Interviewer: The target is a bacterial ABM domain-containing protein, with this sequence: MAILMIHDVSDGRLAEYDRVIKALEAAGQGNPPGRLSHVAARKGDGYLVVDVWESQEAFDRFGQTLVPLLEQAGGRVPTPQIHPVHNVIKGA

The starting nanobody, numbered sequentially along its chain, is: QVQLQESGGGLVQAGGSLRLSCVASGRLSAWSRLVWFRQAPGKERKFVAAIEFSETEYAESVKGRFTISRDNAKNTVHLQMNSLKPEDTAVYYCHSYNILTKEHYWGKGTQVTVSS

Co-folded model of the target and the binder:
Amino acid sequence: MAILMIHDVSDGRLAEYDRVIKALEAAGQGNPPGRLSHVAARKGDGYLVVDVWESQEAFDRFGQTLVPLLEQAGGRVPTPQIHPVHNVIKGA
Amino acid sequence: QVQLQESGGGLVQAGGSLRLSCVASGRLSAWSRLVWFRQAPGKERKFVAAIEFSETEYAESVKGRFTISRDNAKNTVHLQMNSLKPEDTAVYYCHSYNILTKEHYWGKGTQVTVSS
């Protein structure tokens, strides 16, 4: 079952996000198995990440790499919001 | 499925130390909250310490004496117990809560006995 994952990081900085992305790429996880899309946006003084994953298990497995990198970059791990995907419409 | 097994309990003199370990079968999720509880004879099970990611919590009665830690490479959570008191005598239980799947797992417990 595909899932929508939301990280709403109101106290985070985009520089911290960029460090996590670079560290993921260096670890060979820039395109992790099972992530169908990844969007990061500014939101107020923080940032918002919205992912679609093919399964909760795939996202859970990715946590092995992601969680330490989030802690290293920001000193804390934002709690993800997880919802079952009802529909996905891709752009042209 | 995760199965949890505690170890490291035993008999110790007051003022002594013990280190409890809880080993998970399979891989513990990085999204798990790990908790130690204890239950003295005839009493309710009580919170002792928790770790979620690198954030820790302690019951007031154990602050400064106990330290919870996590070793993800070994699928293990530990409780270092220093300056033990007879009131710390209990069966200690390891608990795992996966914040993604909402699943709870419990160990069978390990006895800690602190003699005066």
């Amino acid at each position: 079952m595909a899932i929508l994952m939301i990280h709403d990081v109101s106290d985070g900085r985009l520089a911290e996000y960029d460090r996590v992305i670079k560290a993921l790429e260096a670890a060979g996880q820039g395109n992790p198995p099972g992530r169908l899309s990844h969007v990061a946006a500014r939101k107020g003084d923080g940032y918002l990440v919205v992912d679609v994953w093919e399964s909760q298990e795939a996202f859970d497995r990715f946590g092995q790499t992601l969680v330490p990198l989030l802690e290293q970059a920001g000193g804390r791990v934002p709690t993800p919001q997880i919802h079952p995907v009802h529909n996905v419409i891709k752009g042209a | 499925q995760v199965q949890l097994q505690e170890s490291g309990g035993g008999l110790v003199q007051a003022g002594g130390s013990l280190r409890l370990s809880c080993v998970a079968s399979g891989r513990l999720s990085a999204w798990s909250r790990l908790v130690w509880f204890r239950q003295a004879p005839g009493k309710e099970r009580k919170f002792v310490a928790a770790i979620e990611f690198s954030e820790t919590e302690y019951a007031e009665s154990v602050k400064g004496r106990f330290t919870i830690s996590r070793d993800n490479a070994k699928n293990t959570v530990h409780l270092q117990m220093n300056s033990l008191k007879p009131e710390d005598t209990a069966v200690y239980y390891c608990h795992s809560y996966n914040i993604l799947t909402k699943e709870h797992y419990w160990g069978k417990g390990t006895q800690v006995t602190v003699s005066s």

Designer: All structures and binding outcomes here are computational estimates, and none has been measured.

Interviewer: What does Arg27Leu do in the nanobody's CDR1?

Designer: It is expected to reduce affinity. Arginine lies against the target's Gln64, whereas the shorter, nonpolar leucine yields no reliable model of the complex. The starting design remains the reference.

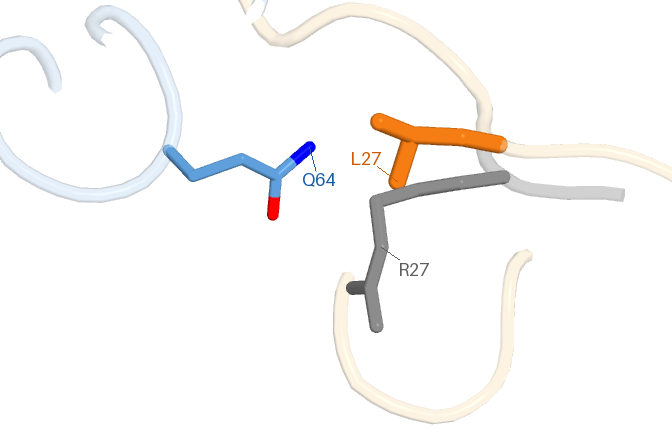
Arg27Leu overlaid on the earlier pose near Gln64, with the old side chain gray, the new one orange and the target blue. Throughout, dashed lines are the polar contacts of just the one model drawn; the text follows the consensus of the predictions, so the two can differ.

Interviewer: And Phe53Gly, in CDR2?

Designer: That is predicted to impair binding severely. The ring covers the target's Val67 and Val77. Glycine probably leaves this hydrophobic patch bare, and the binding mode becomes uncertain.

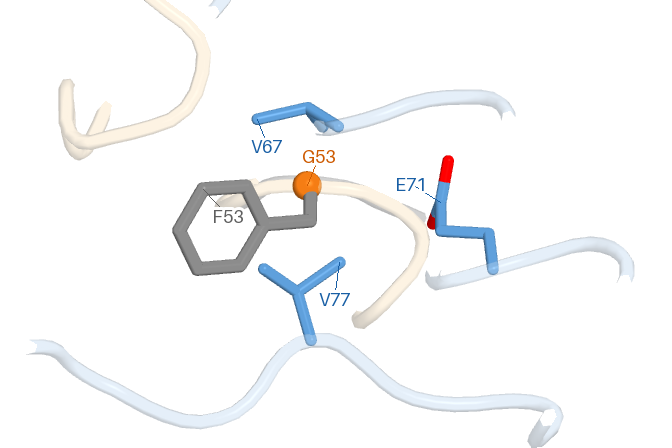
Phe53Gly overlaid on the earlier pose, beside target Val67, Glu71 and Val77.

Interviewer: What about Lys102Asp, in CDR3?

Designer: It is expected to enhance affinity and joins the reference. Neither residue touches the target consistently, so direct contacts don't explain the gain.

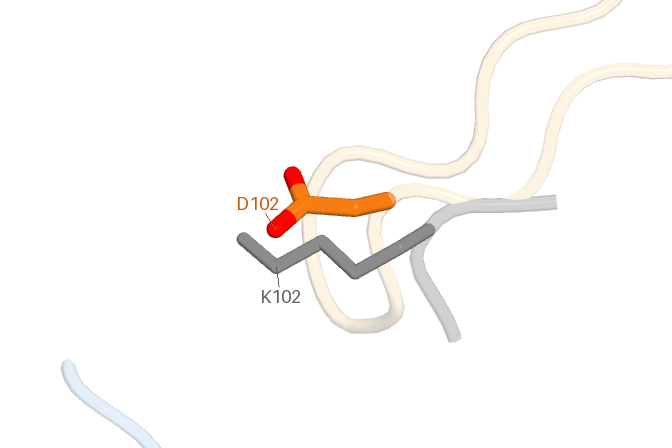
Lys102Asp, with no target residue close enough to draw.

Interviewer: Ile99Leu, in the same loop?

Designer: The swap is predicted to impair binding and is dropped. Both isomers only graze the target's Thr79, leaving the cause unclear.

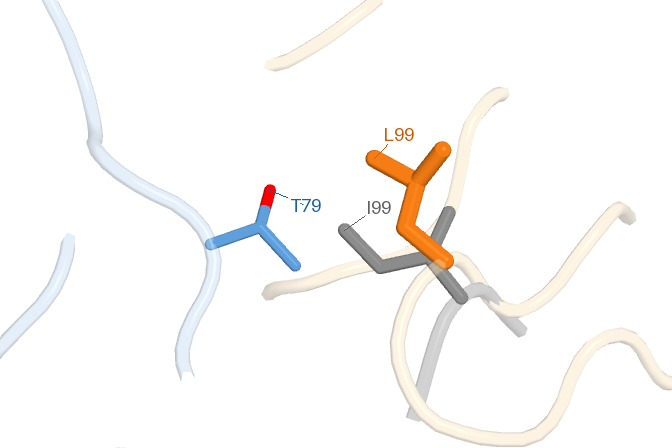
Ile99Leu beside target Thr79.

Interviewer: How does Phe53Tyr fare?

Designer: It is expected to reduce affinity. Both rings rest on the target's Val67 and Val77, and the added hydroxyl gains no evident partner. The reference keeps phenylalanine.

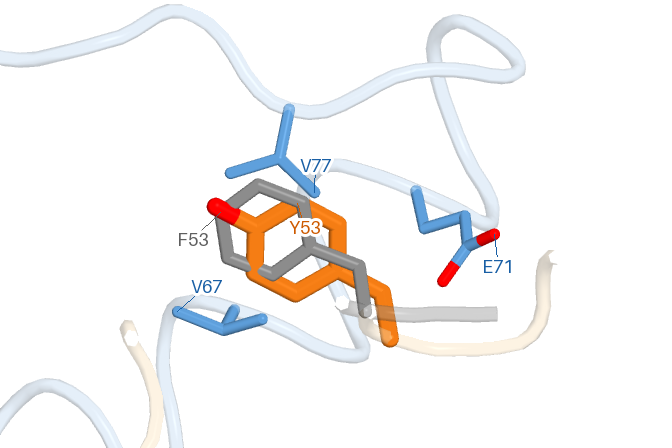
Phe53Tyr with target Val67, Glu71 and Val77.

Interviewer: What does Arg27Leu do with Asp102 in the nanobody?

Designer: It is predicted to impair binding sharply. In this reference, arginine lies against the target's Asp60 and Arg61, forming a salt bridge with the former despite the latter's like charge. Leucine cannot make that bridge, which may be why it gives no dependable pose here.

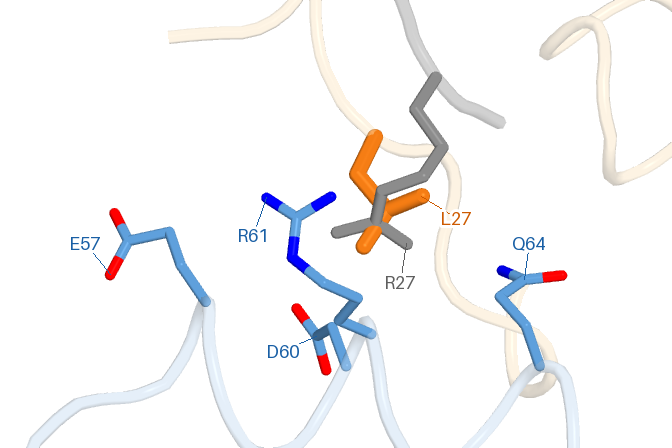
Arg27Leu near target Asp60, Arg61 and Gln64.

Interviewer: And Phe53Tyr+Glu55Arg+Ile99Leu?

Designer: Together they are expected to reduce affinity. Tyr53 keeps the target's two valines, Arg55 newly brushes its Glu71, Gly75 and Arg76, and Leu99 still skims its Thr79. The nanobody's Trp31 gains target Leu66, but its Ser29 loses a hydrogen bond to Asp60 and its Leu100 leaves Ile82. The reference stands.

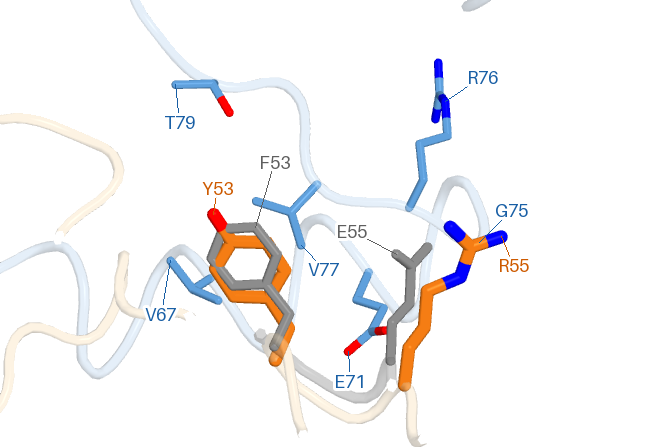
Phe53Tyr and Glu55Arg with target Val67, Glu71, Arg76 and Val77.

Interviewer: What happens with Phe53Ile?

Designer: It is predicted to impair binding greatly, with no convincing pose. Isoleucine is hydrophobic too, so covering the target's Val67 and Val77 seems to need a ring's reach and flat face.

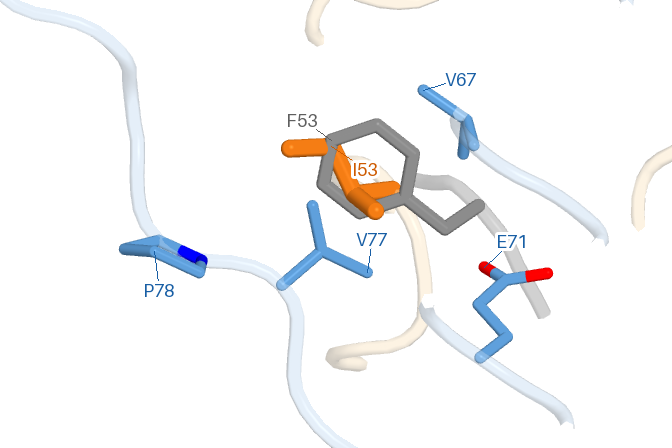
Phe53Ile near target Val67, Glu71 and Val77.

Interviewer: Ala30Trp, in CDR1?

Designer: This is expected to reduce affinity heavily. Alanine's methyl group nestles against Gly63 and Val67 on a target helix. An indole probably cannot fit there, and no trustworthy complex emerges.

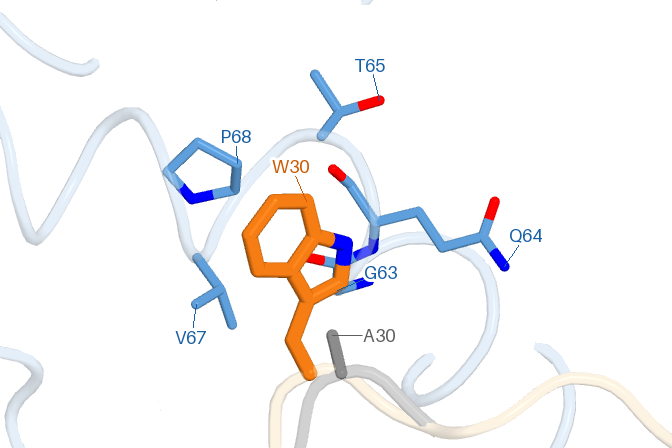
Ala30Trp overlaid on the earlier pose, beside target Gly63, Gln64 and Val67.

Interviewer: What about Thr101Tyr, in CDR3?

Designer: Predicted binding is about unchanged, so threonine stays. It hardly reaches the target's Gln56, while tyrosine presses against both Gln56 and Ile82. The nanobody's Trp31 and Asn72 also gain hydrogen bonds, to the target's Pro78 backbone and Gln64. Losses may offset this: nanobody Ser29, Ala30 and Leu100 release target Asp60, Gly63 and Phe59, respectively.

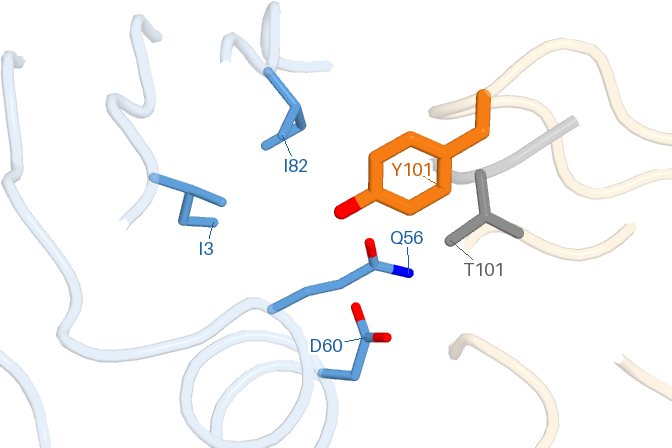
Thr101Tyr with target Gln56, Asp60 and Ile82.

Interviewer: And Trp31Met, in CDR1?

Designer: The mutation is predicted to impair binding drastically. Tryptophan spans the target's Phe59, Asp60, Val67, Val77 and Pro80, a mostly hydrophobic surface. Slender, flexible methionine probably cannot fill that space, and its complex is poorly defined.

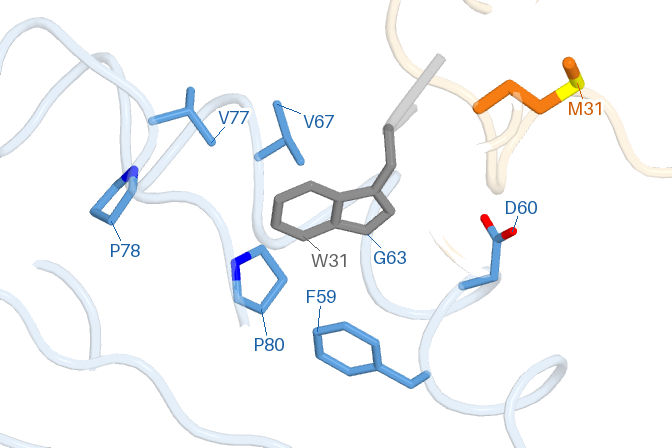
Trp31Met overlaid on the earlier pose, among target Phe59, Val67, Val77 and Pro80.

Interviewer: How about Asn98Lys, in CDR3?

Designer: It is expected to reduce affinity markedly. Asparagine hydrogen-bonds to the target's Asp60. Lysine has a complementary charge, yet gives no reliable pose, perhaps because it is too long.

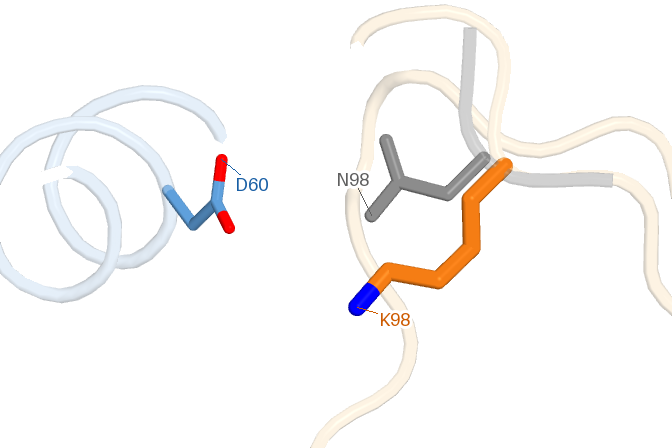
Asn98Lys beside target Asp60.

Interviewer: Leu100Ile, also in CDR3?

Designer: That is predicted to improve binding and enters the reference. Isoleucine keeps leucine's contacts with target Phe59, Asp60 and Ile82 but gives up Pro80, while the nanobody's Trp31 gains target Leu66. Branching nearer the backbone may let the two loops settle better on this hydrophobic surface.

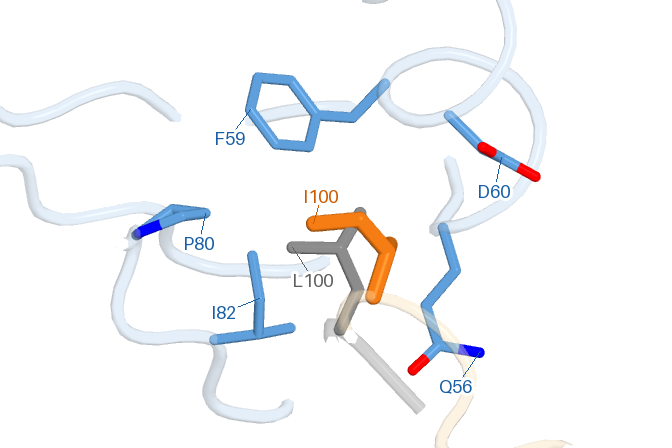
Leu100Ile with target Phe59, Asp60, Pro80 and Ile82.

Interviewer: What does Ala30Thr do?

Designer: It is expected to reduce affinity steeply, leaving the pose unresolved. As with tryptophan, the likely problem is room: alanine's spot against target Gly63 and Val67 seems too tight even for a small branched side chain.

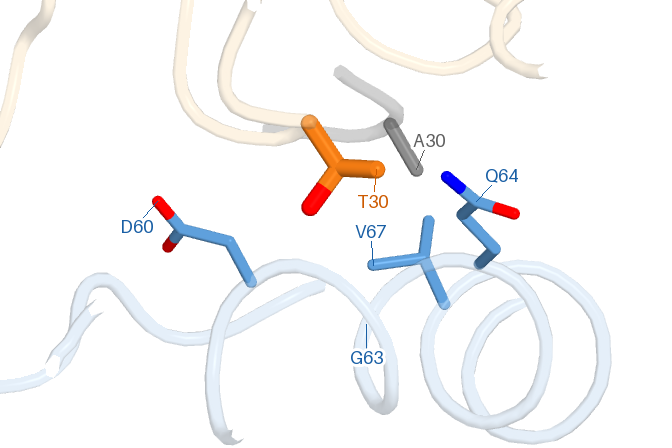
Ala30Thr near target Gly63, Gln64 and Val67.

Interviewer: And Trp31Phe+Glu55Tyr+Asn98Arg?

Designer: The combination is predicted to impair binding severely, with no credible pose. It shrinks the ring lying between the target's helix and loop, replaces a glutamate that grazes target Arg76, and removes the asparagine bonded to target Asp60. Their separate effects can't be distinguished.

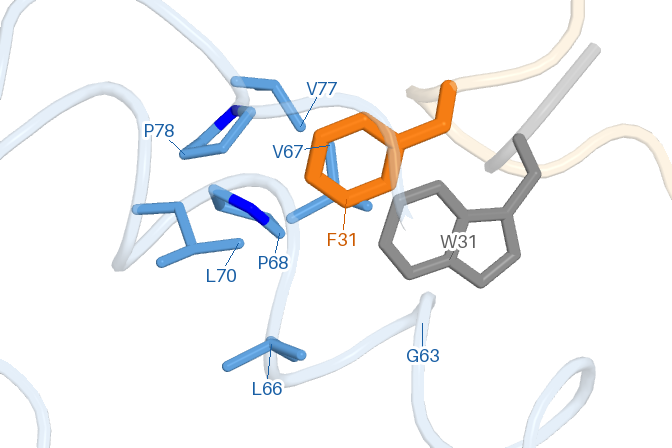
Trp31Phe with target Leu66, Val67, Val77 and Pro78.

Interviewer: What about Glu55Arg alone?

Designer: Affinity is expected to stay much the same, and glutamate is retained. Either residue only brushes the target's Arg76, so charge seems to matter little at this edge of CDR2.

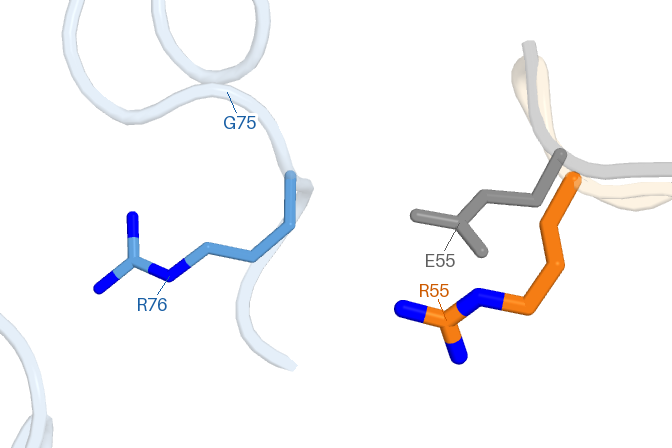
Glu55Arg near target Gly75 and Arg76.

Interviewer: How does Arg27Leu+Phe53Tyr+Ile99Leu fare?

Designer: It is expected to enhance affinity and becomes the reference. Leu27 trades the salt bridge for packing against target Asp60, Arg61 and Gln64. Tyr53 still covers the two valines, and Leu99 skims Thr79 but no longer Pro80. The nanobody's Leu28 backbone now hydrogen-bonds to target Gln64, which Ala30 also touches, and Trp31 bonds to the target's Pro78 backbone. Meanwhile, nanobody Ser29, Trp31 and Asn98 all release target Asp60.

Each mutation alone was unfavorable in earlier references, before the nanobody had Ile100, so none can take the credit. Together they may reseat CDR1 toward the target's Gln64.

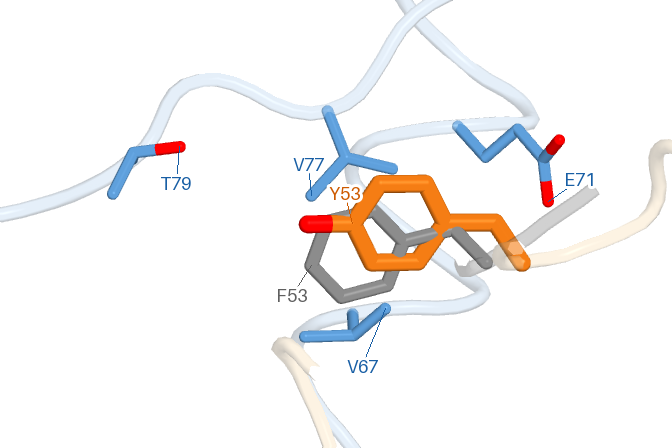
Phe53Tyr with target Val67, Glu71, Val77 and Thr79.

Interviewer: What happens with Trp31Val+Leu99Ser+Ile100Trp?

Designer: These are predicted to impair binding greatly, and no clear pose remains. Valine lacks tryptophan's breadth and its bond to the target's Pro78 backbone, serine replaces a marginal contact, and Trp100 may crowd target Pro80 and Ile82. Any of these could contribute.

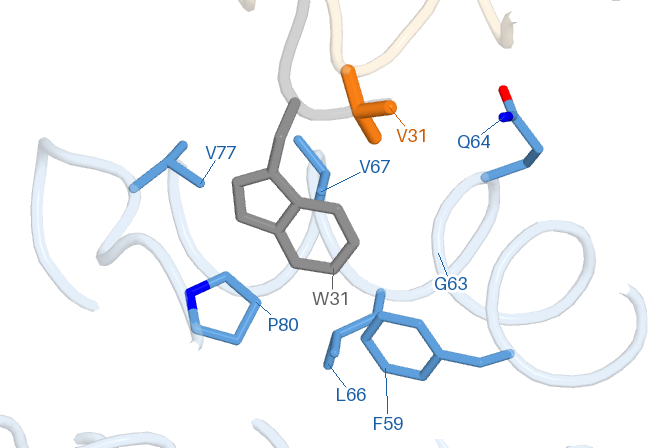
Trp31Val overlaid on the earlier pose, among target Phe59, Leu66, Val67, Val77 and Pro80.

Interviewer: And Trp31Phe+Tyr53Gly+Ile100Leu?

Designer: They are expected to reduce affinity sharply, again without a dependable complex. Phe31 cannot donate tryptophan's hydrogen bond, Gly53 offers the target's valines no side chain, and Leu100 undoes an earlier gain. The combined loss of hydrophobic fit is a plausible cause.

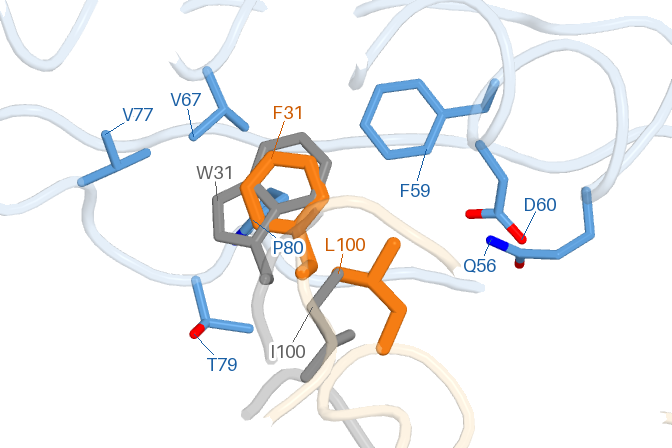
Trp31Phe and Ile100Leu with target Phe59, Val67, Val77 and Pro80.

Interviewer: Which design is best overall?

Designer: The one carrying Arg27Leu+Phe53Tyr+Ile99Leu+Leu100Ile+Lys102Asp. It is predicted to bind far better than the start, with a confidently modelled interface. Its sequence is: QVQLQESGGGLVQAGGSLRLSCVASGLLSAWSRLVWFRQAPGKERKFVAAIEYSETEYAESVKGRFTISRDNAKNTVHLQMNSLKPEDTAVYYCHSYNLITDEHYWGKGTQVTVSS

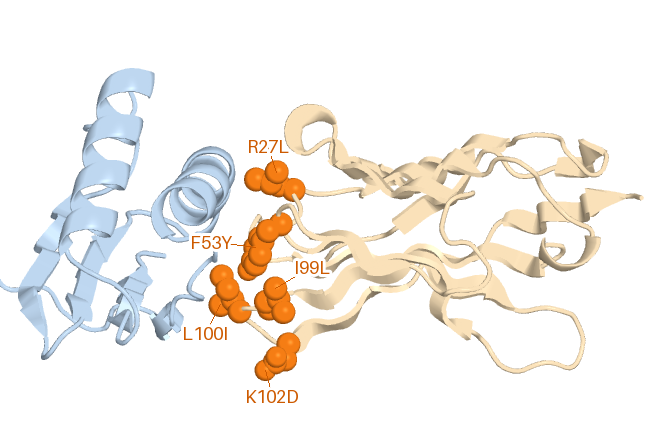
The final complex, with the target pale blue, the nanobody pale orange and side chains that differ from the start as orange spheres.

Interviewer: What does this target want from a binder?

Designer: The predictions favor shape-matched hydrophobic packing, edged with hydrogen bonds. At the center, the nanobody's Trp31 covers target Phe59, Gly63, Leu66, Val67, Val77 and Pro80 and bonds to the Pro78 backbone. Beside it, they favor tiny Ala30 against the target helix, an aromatic ring at 53 over the valines, and isoleucine at 100 against target Pro80 and Ile82. The nanobody's Ser54 and Leu28 backbone supply hydrogen bonds to target Glu71 and Gln64, respectively.

In the nanobody, Asp102 is favored without direct contact, while Leu27, Tyr53 and Leu99 are favored only as a set. The swaps at 55 and 101 suggest some freedom there. The predictions argue against enlarging position 30, shrinking 31, removing the ring at 53, or placing a long, positively charged side chain at 98.